Biochemist: The target is a DUF192 domain-containing protein from Rosistilla, possibly just one domain of it, and the binder is a nanobody.

The target sequence is: MNDLNPYASPPPIEESPGLLMHRDTRVARGLLHRTITFAEPFQAQLDYDGKYFRQRVYVGQICVWHRISWLRIHPRIDFVWPAEVAGTAKPGRIEMKFNHLLQIVRFTVYCDGVVIYDERKGMLTTA

The starting nanobody is: DVQLQASGGGSVQAGGSLRLSCVASQNLSGGSIMGWYRQVPGSQRERVALIWVGLILYAGSVEGRFTISRDNAKNSIYLQMNNLKPEDSAVYYCRALSNGEYWGQGTQVTVSS

Backbone model:
């Protein structure tokens, strides 16, 4: 019997207890996009859009990161959480994994090095 | 089923300091979100400070003057409030988010000019 416990497989970053506790977080998922409406740690809407050979990230109405991606899709995005949502500006990060069809299969969001959203297969279908 | 007890409020002159304390009735995981919120009558509660693992957030209006800290062994958080201003006057509430959302009773902070 292979007793691999997915709940015991630690990422090198803090485990996502807030992800398991964020019943108020709403997620809209597509093959190439995510819209995450956070209630915690702050109220914010994060939009990632990877369509049309571009990658764009918005926090609310603010474009916080943008790149042309026709040669390379960037699986790690460093941006800034605006003071309007975080109280003071904070470093943000998105990390993604893609399948062979370049579809998003994991999406992880950080604030100041702390995981605030982590998409695990089969665990995160809300909205 | 978690109860939060907030204390440390009071009246001070502008420029003074206060320290708020909040104790949870049971052990909350280190991954729980805890924080301080404040409310002036007629307004929505606003976040003052939040602590989640290594993440600390402050409202911009209190950055540099207030310090949140957490003692997991005592199931407690604290808010050190320095250089208090009259606009800091409010009822302060502690909050914990773990398997549910829990709020403490308010503690009044009044800052006189």
């Amino acid at each position: 019997m292979n007793d691999l416990n997915p709940y015991a497989s630690p990422p090198p970053i803090e485990e996502s207890p807030g992800l398991l506790m964020h019943r108020d977080t709403r997620v809209a998922r597509g093959l190439l996009h995510r819209t995450i409406t956070f209630a915690e740690p702050f109220q914010a809407q994060l939009d990632y859009d990877g369509k049309y050979f571009r990658q764009r990230v918005y926090v609310g109405q603010i474009c916080v990161w943008h790149r042309i991606s026709w040669l390379r899709i960037h699986p790690r995005i460093d941006f800034v959480w605006p003071a309007e949502v975080a109280g003071t500006a904070k470093p943000g990060r998105i990390e993604m994994k893609f399948n062979h069809l370049l579809q998003i299969v994991r999406f992880t969001v950080y604030c100041d090095g702390v995981v605030i959203y982590d998409e695990r297969k089969g665990m995160l279908t809300t909205a | 089923d978690v109860q939060l007890q907030a204390s440390g409020g009071g009246s001070v002159q502008a420029g003074g300091s206060l320290r708020l304390s909040c104790v949870a009735s049971q052990n909350l995981s280190g991954g729980s979100i805890m924080g301080w919120y404040r409310q002036v009558p007629g307004s929505q509660r606003e976040r003052v400070a939040l602590i989640w693992v290594g993440l600390i957030l402050y409202a911009g209006s209190v950055e540099g003057r207030f310090t949140i800290s957490r003692d997991n062994a005592k199931n407690s958080i604290y808010l050190q409030m320095n250089n208090l201003k009259p606009e800091d006057s409010a009822v302060y509430y502690c909050r914990a988010l773990s398997n549910g959302e829990y709020w403490g009773q308010g503690t009044q902070v009044t800052v006189s000019s």

Where does the nanobody sit?

Structural biologist: Every structure and effect here is a prediction, with no binding measurements behind it. The site takes in the target's E40, P41 and F42 loop, a second loop at G87 and T88, and the strand residues K90, C111, V114 and I116. It offers a largely nonpolar surface, with a negative charge at E40 and a positive one at K90. Numbering runs sequentially along each chain, without an antibody scheme.

Biochemist: Each step is compared with the parent sequence, the best design up to that point. What does V53L/Y58P do?

Structural biologist: The modelled interaction gets much weaker. Both positions are in CDR2, where V53 grazes the target's E14 and Y58 lightly brushes its A86, G87 and T88. The variant has no reliable placement. Proline restricts the backbone and removes an amide hydrogen, so it may distort this stretch, but its effect can't be separated from the leucine's.

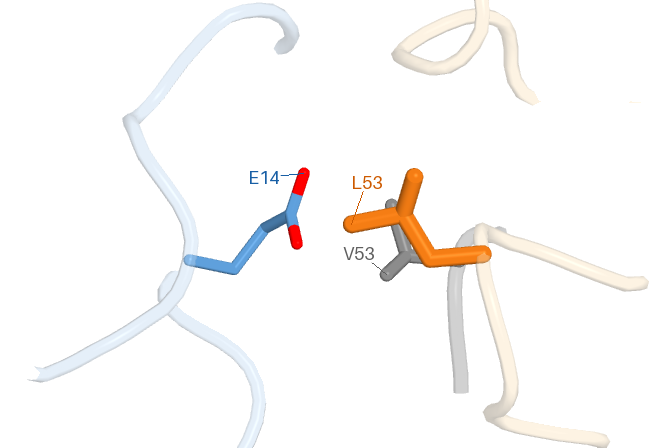
V53L beside target E14, with the old side chain in gray, the new one in orange and the target in blue. Throughout, dashed lines are the polar contacts of just the one model drawn; the text goes by what most predictions agree on, which may be fewer bonds.

Biochemist: How about Y58L/L97Y?

Structural biologist: That is computed to be strongly unfavorable. L97, in CDR3, rests against target E40 in the parent sequence, while Y58 makes only glancing contact. A bulkier tyrosine might crowd E40, or losing the ring at 58 might unsettle CDR2. With no dependable pose, neither idea can be checked.

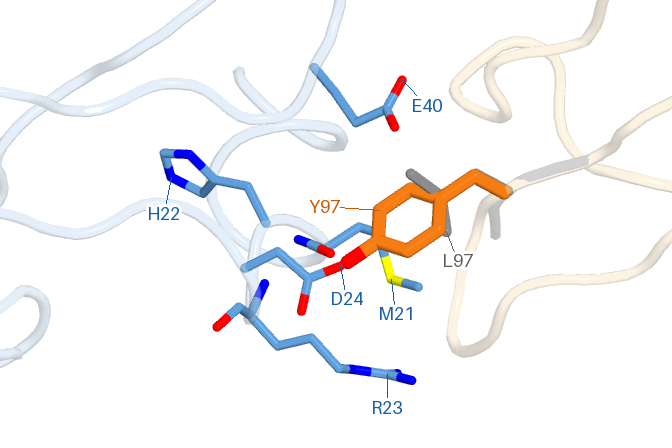
L97Y with target M21, H22, R23, D24 and E40.

Biochemist: And R95Y/G100D, both in CDR3?

Structural biologist: It is a far poorer predicted binder. R95 forms a salt bridge with target E40, and G100 has no lasting contact. The edits remove a positive charge and add a negative one, plausibly a bad exchange for a loop facing a glutamate, though the variant's own contacts can't be resolved.

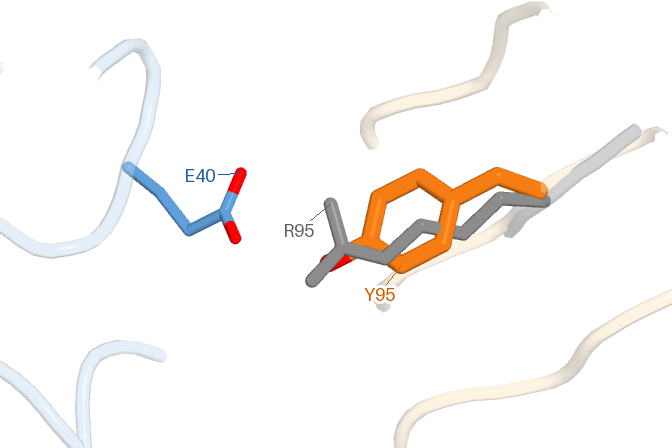
R95Y with target E40.

Biochemist: What comes of G31T/L50F?

Structural biologist: The modelled interaction weakens sharply. G31, in CDR1, makes no consistent contact, but L50 in CDR2 lies against target P41. A rigid phenyl ring may not fit where leucine meets that proline. That is only an inference, since the edits come together and the complex has no well-defined arrangement.

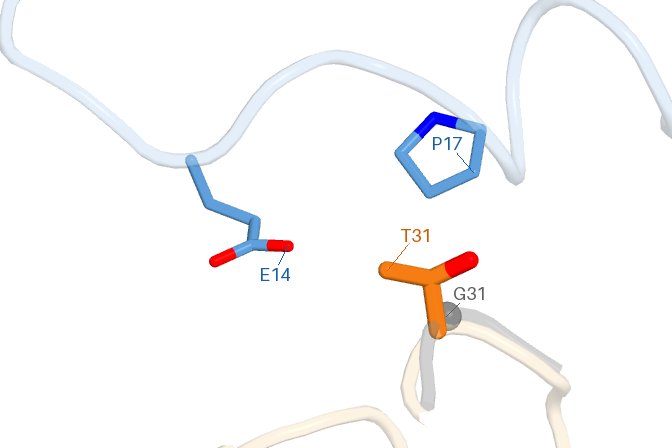
G31T with target E14 and P17.

Biochemist: What about W52S/I56K in CDR2?

Structural biologist: This is also computed to be very unfavorable. W52 covers the target's P41 and I116, and the backbone of I56 hydrogen-bonds to target K90. Serine gives up a broad nonpolar face, and lysine brings a positive charge near another lysine. Either could be why the variant finds no settled position.

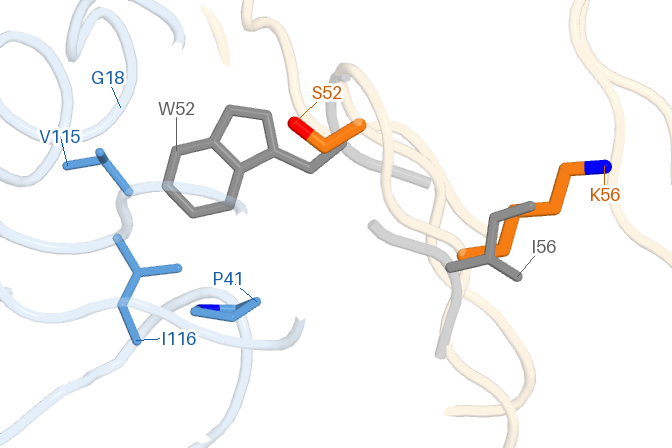
W52S/I56K with target G18, P41, V115 and I116.

Biochemist: And W52V/V53H?

Structural biologist: It makes a much poorer predicted binder, with no trustworthy pose. Valine keeps position 52 hydrophobic but is probably too short to span target P41 and I116 as tryptophan does. Histidine replaces a valine that only skims target E14, and it may contribute too.

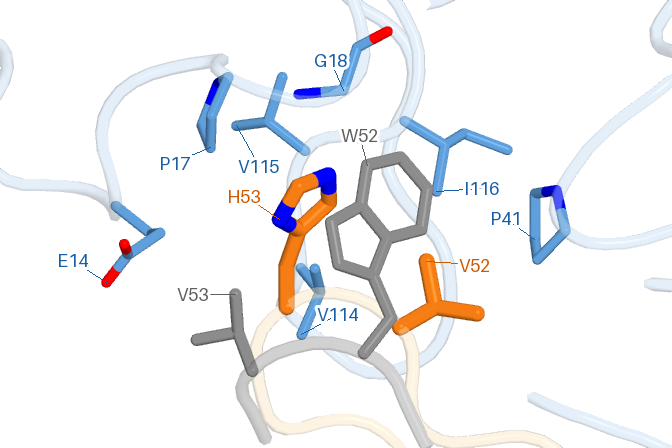
W52V/V53H with target residues including E14, P41, V114 and I116.

Biochemist: What does L55M do by itself?

Structural biologist: The modelled interaction becomes far weaker, so the starting nanobody remains the parent sequence. L55, in CDR2, nestles among the target's P41, C111 and V114, whereas the methionine variant can't be placed with confidence. Both side chains are hydrophobic and similar in size, which suggests that this patch prefers leucine's branched shape to a longer, more flexible chain.

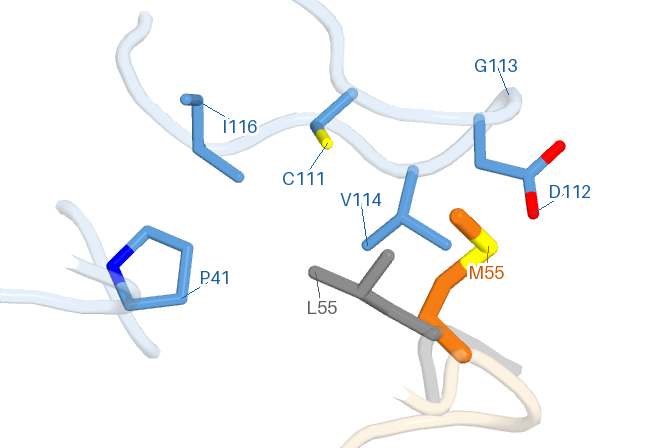
L55M with target residues including P41, C111 and V114.

Biochemist: How does G31A/G54T fare?

Structural biologist: It is computed to be favorable and becomes the parent sequence. A31, like the glycine, has no persistent contact. T54, in CDR2, keeps a light touch on target V114 and adds one on D112. The nanobody also shifts: W52 now reaches target E40 and V114, and V53 settles against V114. In the framework, G60 loses its backbone hydrogen bond to target G87, and E63 leaves target T88. Replacing glycines may steady the loops, but neither edit can take the credit alone.

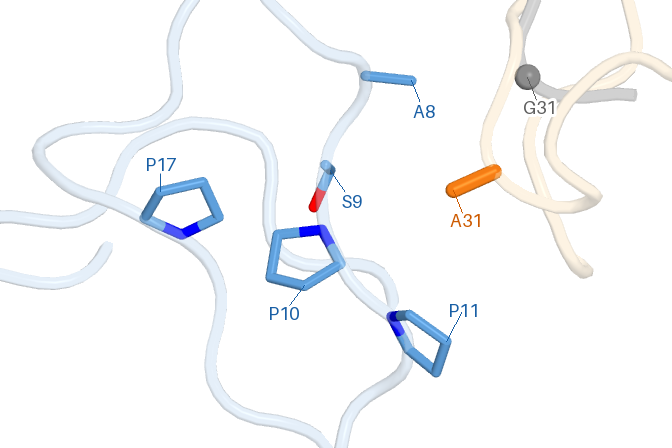
G31A with target A8, S9, P10, P11 and P17.

Biochemist: On that background, what about W52V/R95V?

Structural biologist: The result is a far poorer predicted binder. In the parent sequence, W52 lies across the target's E40, P41, V114 and I116, and R95 pairs with E40. Valines offer neither that reach nor that charge, and no clear pose emerges. Each replacement of W52 so far fares badly, though always alongside another edit.

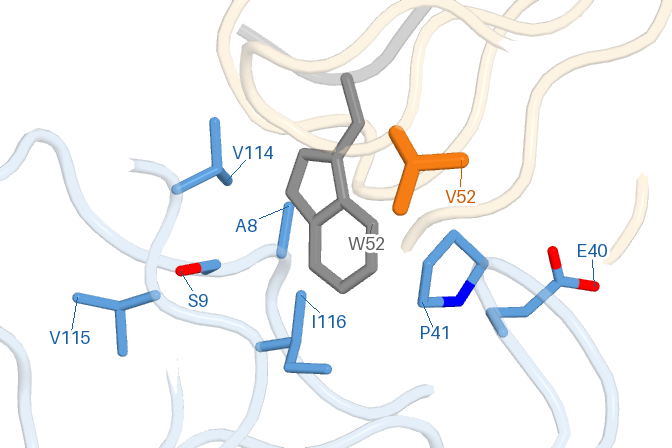
W52V with target residues including E40, P41, V114 and I116.

Biochemist: What happens with V53R?

Structural biologist: The modelled interaction gets stronger, and the edit is carried forward. V53 leans on target V114, whereas R53 has no stable partner. As the pose adjusts, W52 gives up target E40 and V114, and E63 returns to target T88. These contacts don't explain the gain, but they suggest that position 53 need not be hydrophobic.

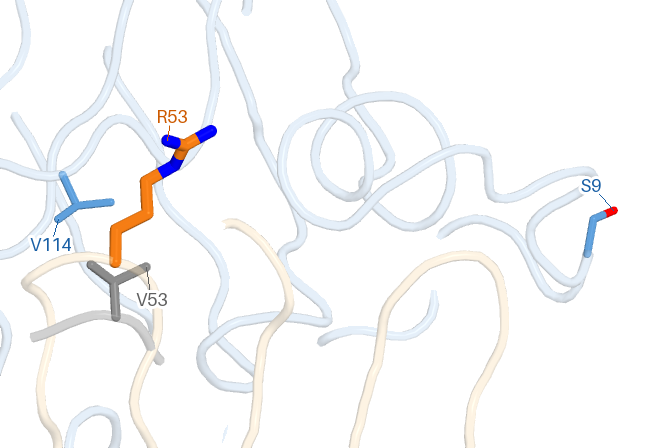
V53R with target S9 and V114.

Biochemist: And R95S?

Structural biologist: That step is computed to be highly unfavorable. Serine is short and neutral, so it cannot reproduce the salt bridge from R95 to target E40, and the variant's placement becomes uncertain. The edit stands alone here, so the arginine matters in this parent sequence, probably through that charge pairing.

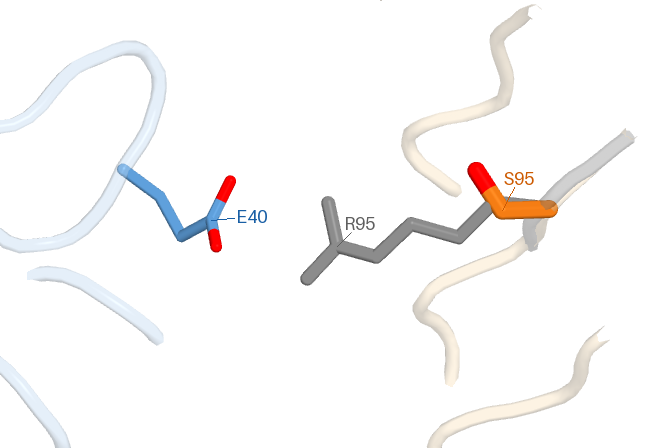
R95S with target E40.

Biochemist: What does S32W/I56Y give?

Structural biologist: The modelled interaction is about unchanged, and the parent sequence stays. Position 32, in CDR1, has no regular contact as serine or tryptophan. Although the pose moves, Y56 keeps the hydrogen bond that I56 makes to target K90. That bond uses the nanobody's backbone, which may be why a different side chain is tolerated.

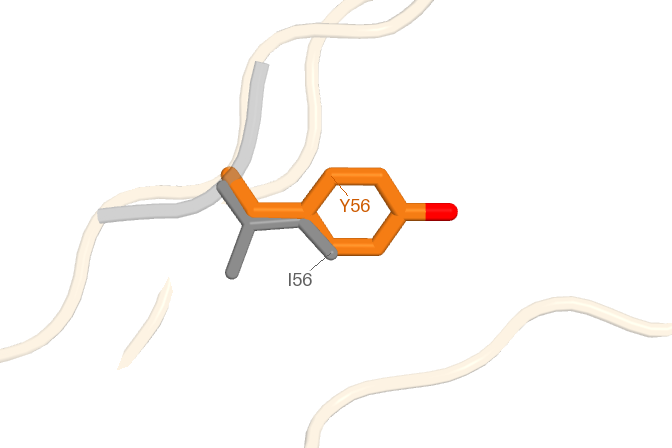
Close-up of I56Y in the nanobody.

Biochemist: How about S32G/Y58F?

Structural biologist: It is computed to be roughly neutral and isn't kept. G32 doesn't engage the target either, and F58 brushes the target's A86, G87 and T88 just as tyrosine does. The hydroxyl seems dispensable. The ring may matter, given the proline and leucine variants, but each of those carries a second edit.

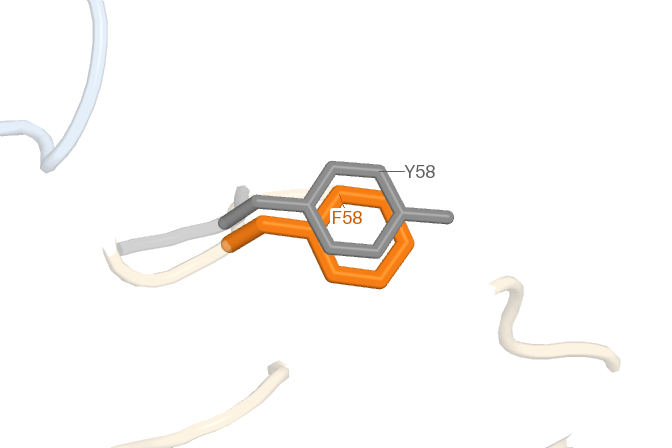
Close-up of Y58F in the nanobody.

Biochemist: What is the effect of I33T/S98G?

Structural biologist: It is a better predicted binder and becomes the parent sequence. In CDR1, I33 simply presses against target E40. T33 keeps that contact and hydrogen-bonds to E40 through both its side chain and its backbone. Threonine is branched like isoleucine, but its hydroxyl can donate to a carboxylate. In CDR3, G98 just reaches target R23, where serine has no steady contact.

The pose shifts too. Framework R47 moves its hydrogen bond from the backbone of target P41 to that of V85, L57 in CDR2 trades target P41 for A86, and E63 exchanges its packing against target T88 for a salt bridge with K90. This step alone can't divide the credit between the edits.

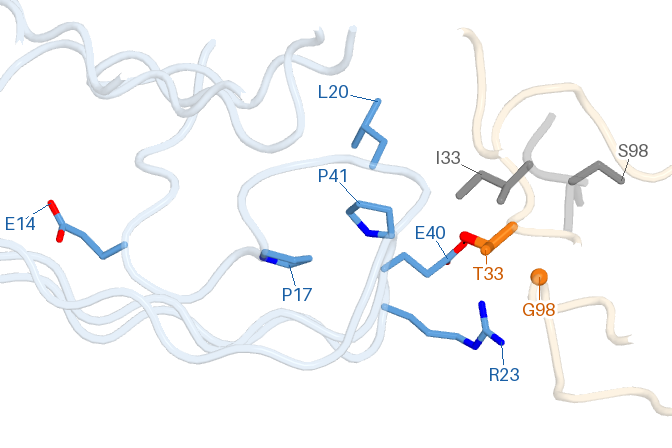
I33T/S98G with target residues including R23, E40 and P41.

Biochemist: What does T33I do, with G98 still in place?

Structural biologist: The modelled interaction gets weaker, so T33 stays. Isoleucine still touches target E40 but loses the hydrogen bonds to it. The pose partly reverts: R47 and L57 return to target P41 and the I56 backbone bonds to target K90, while L57 leaves target A86 and the E63 salt bridge breaks. This isolates a benefit from threonine, probably its polar fit to E40.

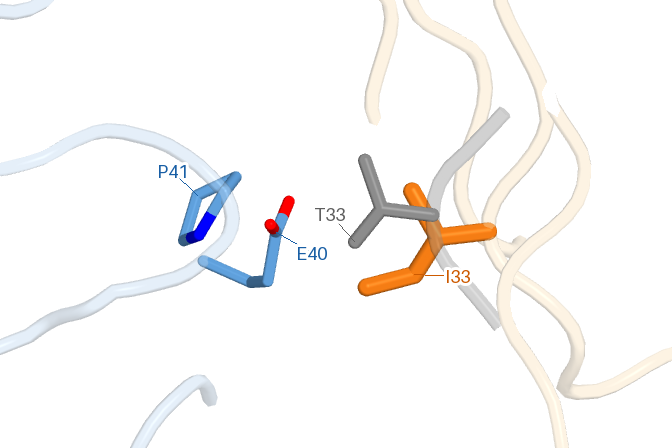
T33I with target E40 and P41.

Biochemist: And T33K?

Structural biologist: It is computed to be unfavorable by a wide margin. Lysine might seem a natural partner for target E40, yet it only lies against it, with no salt bridge and none of threonine's hydrogen bonds. R47 switches from target V85 back to P41, W52 gains target V114 and I56 bonds to target K90, but L57 loses target A86 and E63 loses its salt bridge. Lysine may be too long to place its charge usefully here.

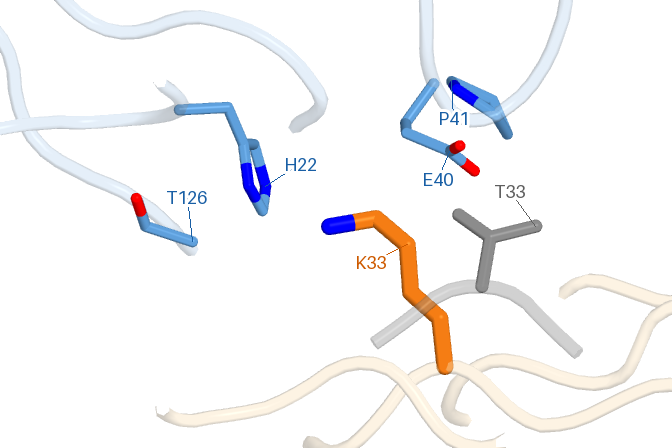
T33K with target H22, E40, P41 and T126.

Biochemist: Which design comes out best overall?

Structural biologist: The one carrying G31A/I33T/V53R/G54T/S98G. It is a far better predicted binder than the start, though confidence in its modelled interface is only moderate.

Its sequence is: DVQLQASGGGSVQAGGSLRLSCVASQNLSGASTMGWYRQVPGSQRERVALIWRTLILYAGSVEGRFTISRDNAKNSIYLQMNNLKPEDSAVYYCRALGNGEYWGQGTQVTVSS

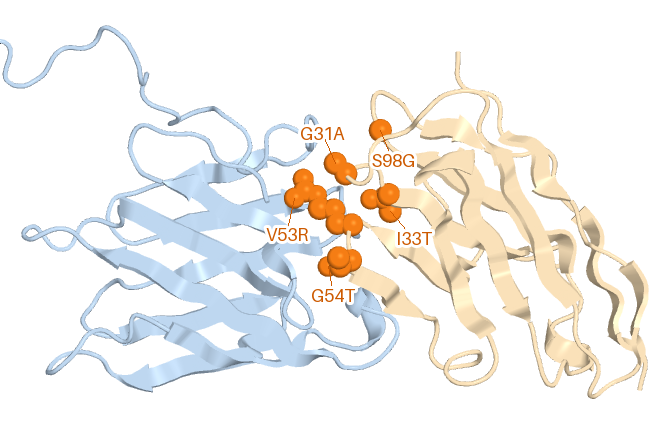
The whole final complex, with the target in pale blue, the nanobody in pale orange and the side chains that differ from the start as orange spheres.

Biochemist: So what does this target want from a binder?

Structural biologist: The predictions favor a closely fitted hydrophobic CDR2 with polar contacts around it. L50, W52 and L55 gather on target P41, with the large aromatic W52 extending to I116 and the branched L55 to C111 and V114. L57 lies against the target's F42, A86 and K90. At target E40, they favor a short hydrogen-bond donor, T33, with L97 alongside. Elsewhere, R47 and G60 bond to the target backbone at V85 and G87, E63 engages target T88 and K90, and the N99 backbone bonds to target R23, although no edit probes those positions.

The predictions argue against methionine at 55 and isoleucine or lysine at 33. They also favor keeping R95, with the caveat that its salt bridge to target E40 appears in earlier parent sequences and isn't among the final contacts. On the less certain evidence of paired edits, they discourage shrinking W52, enlarging L50 or L97, and removing the aromatic ring at 58.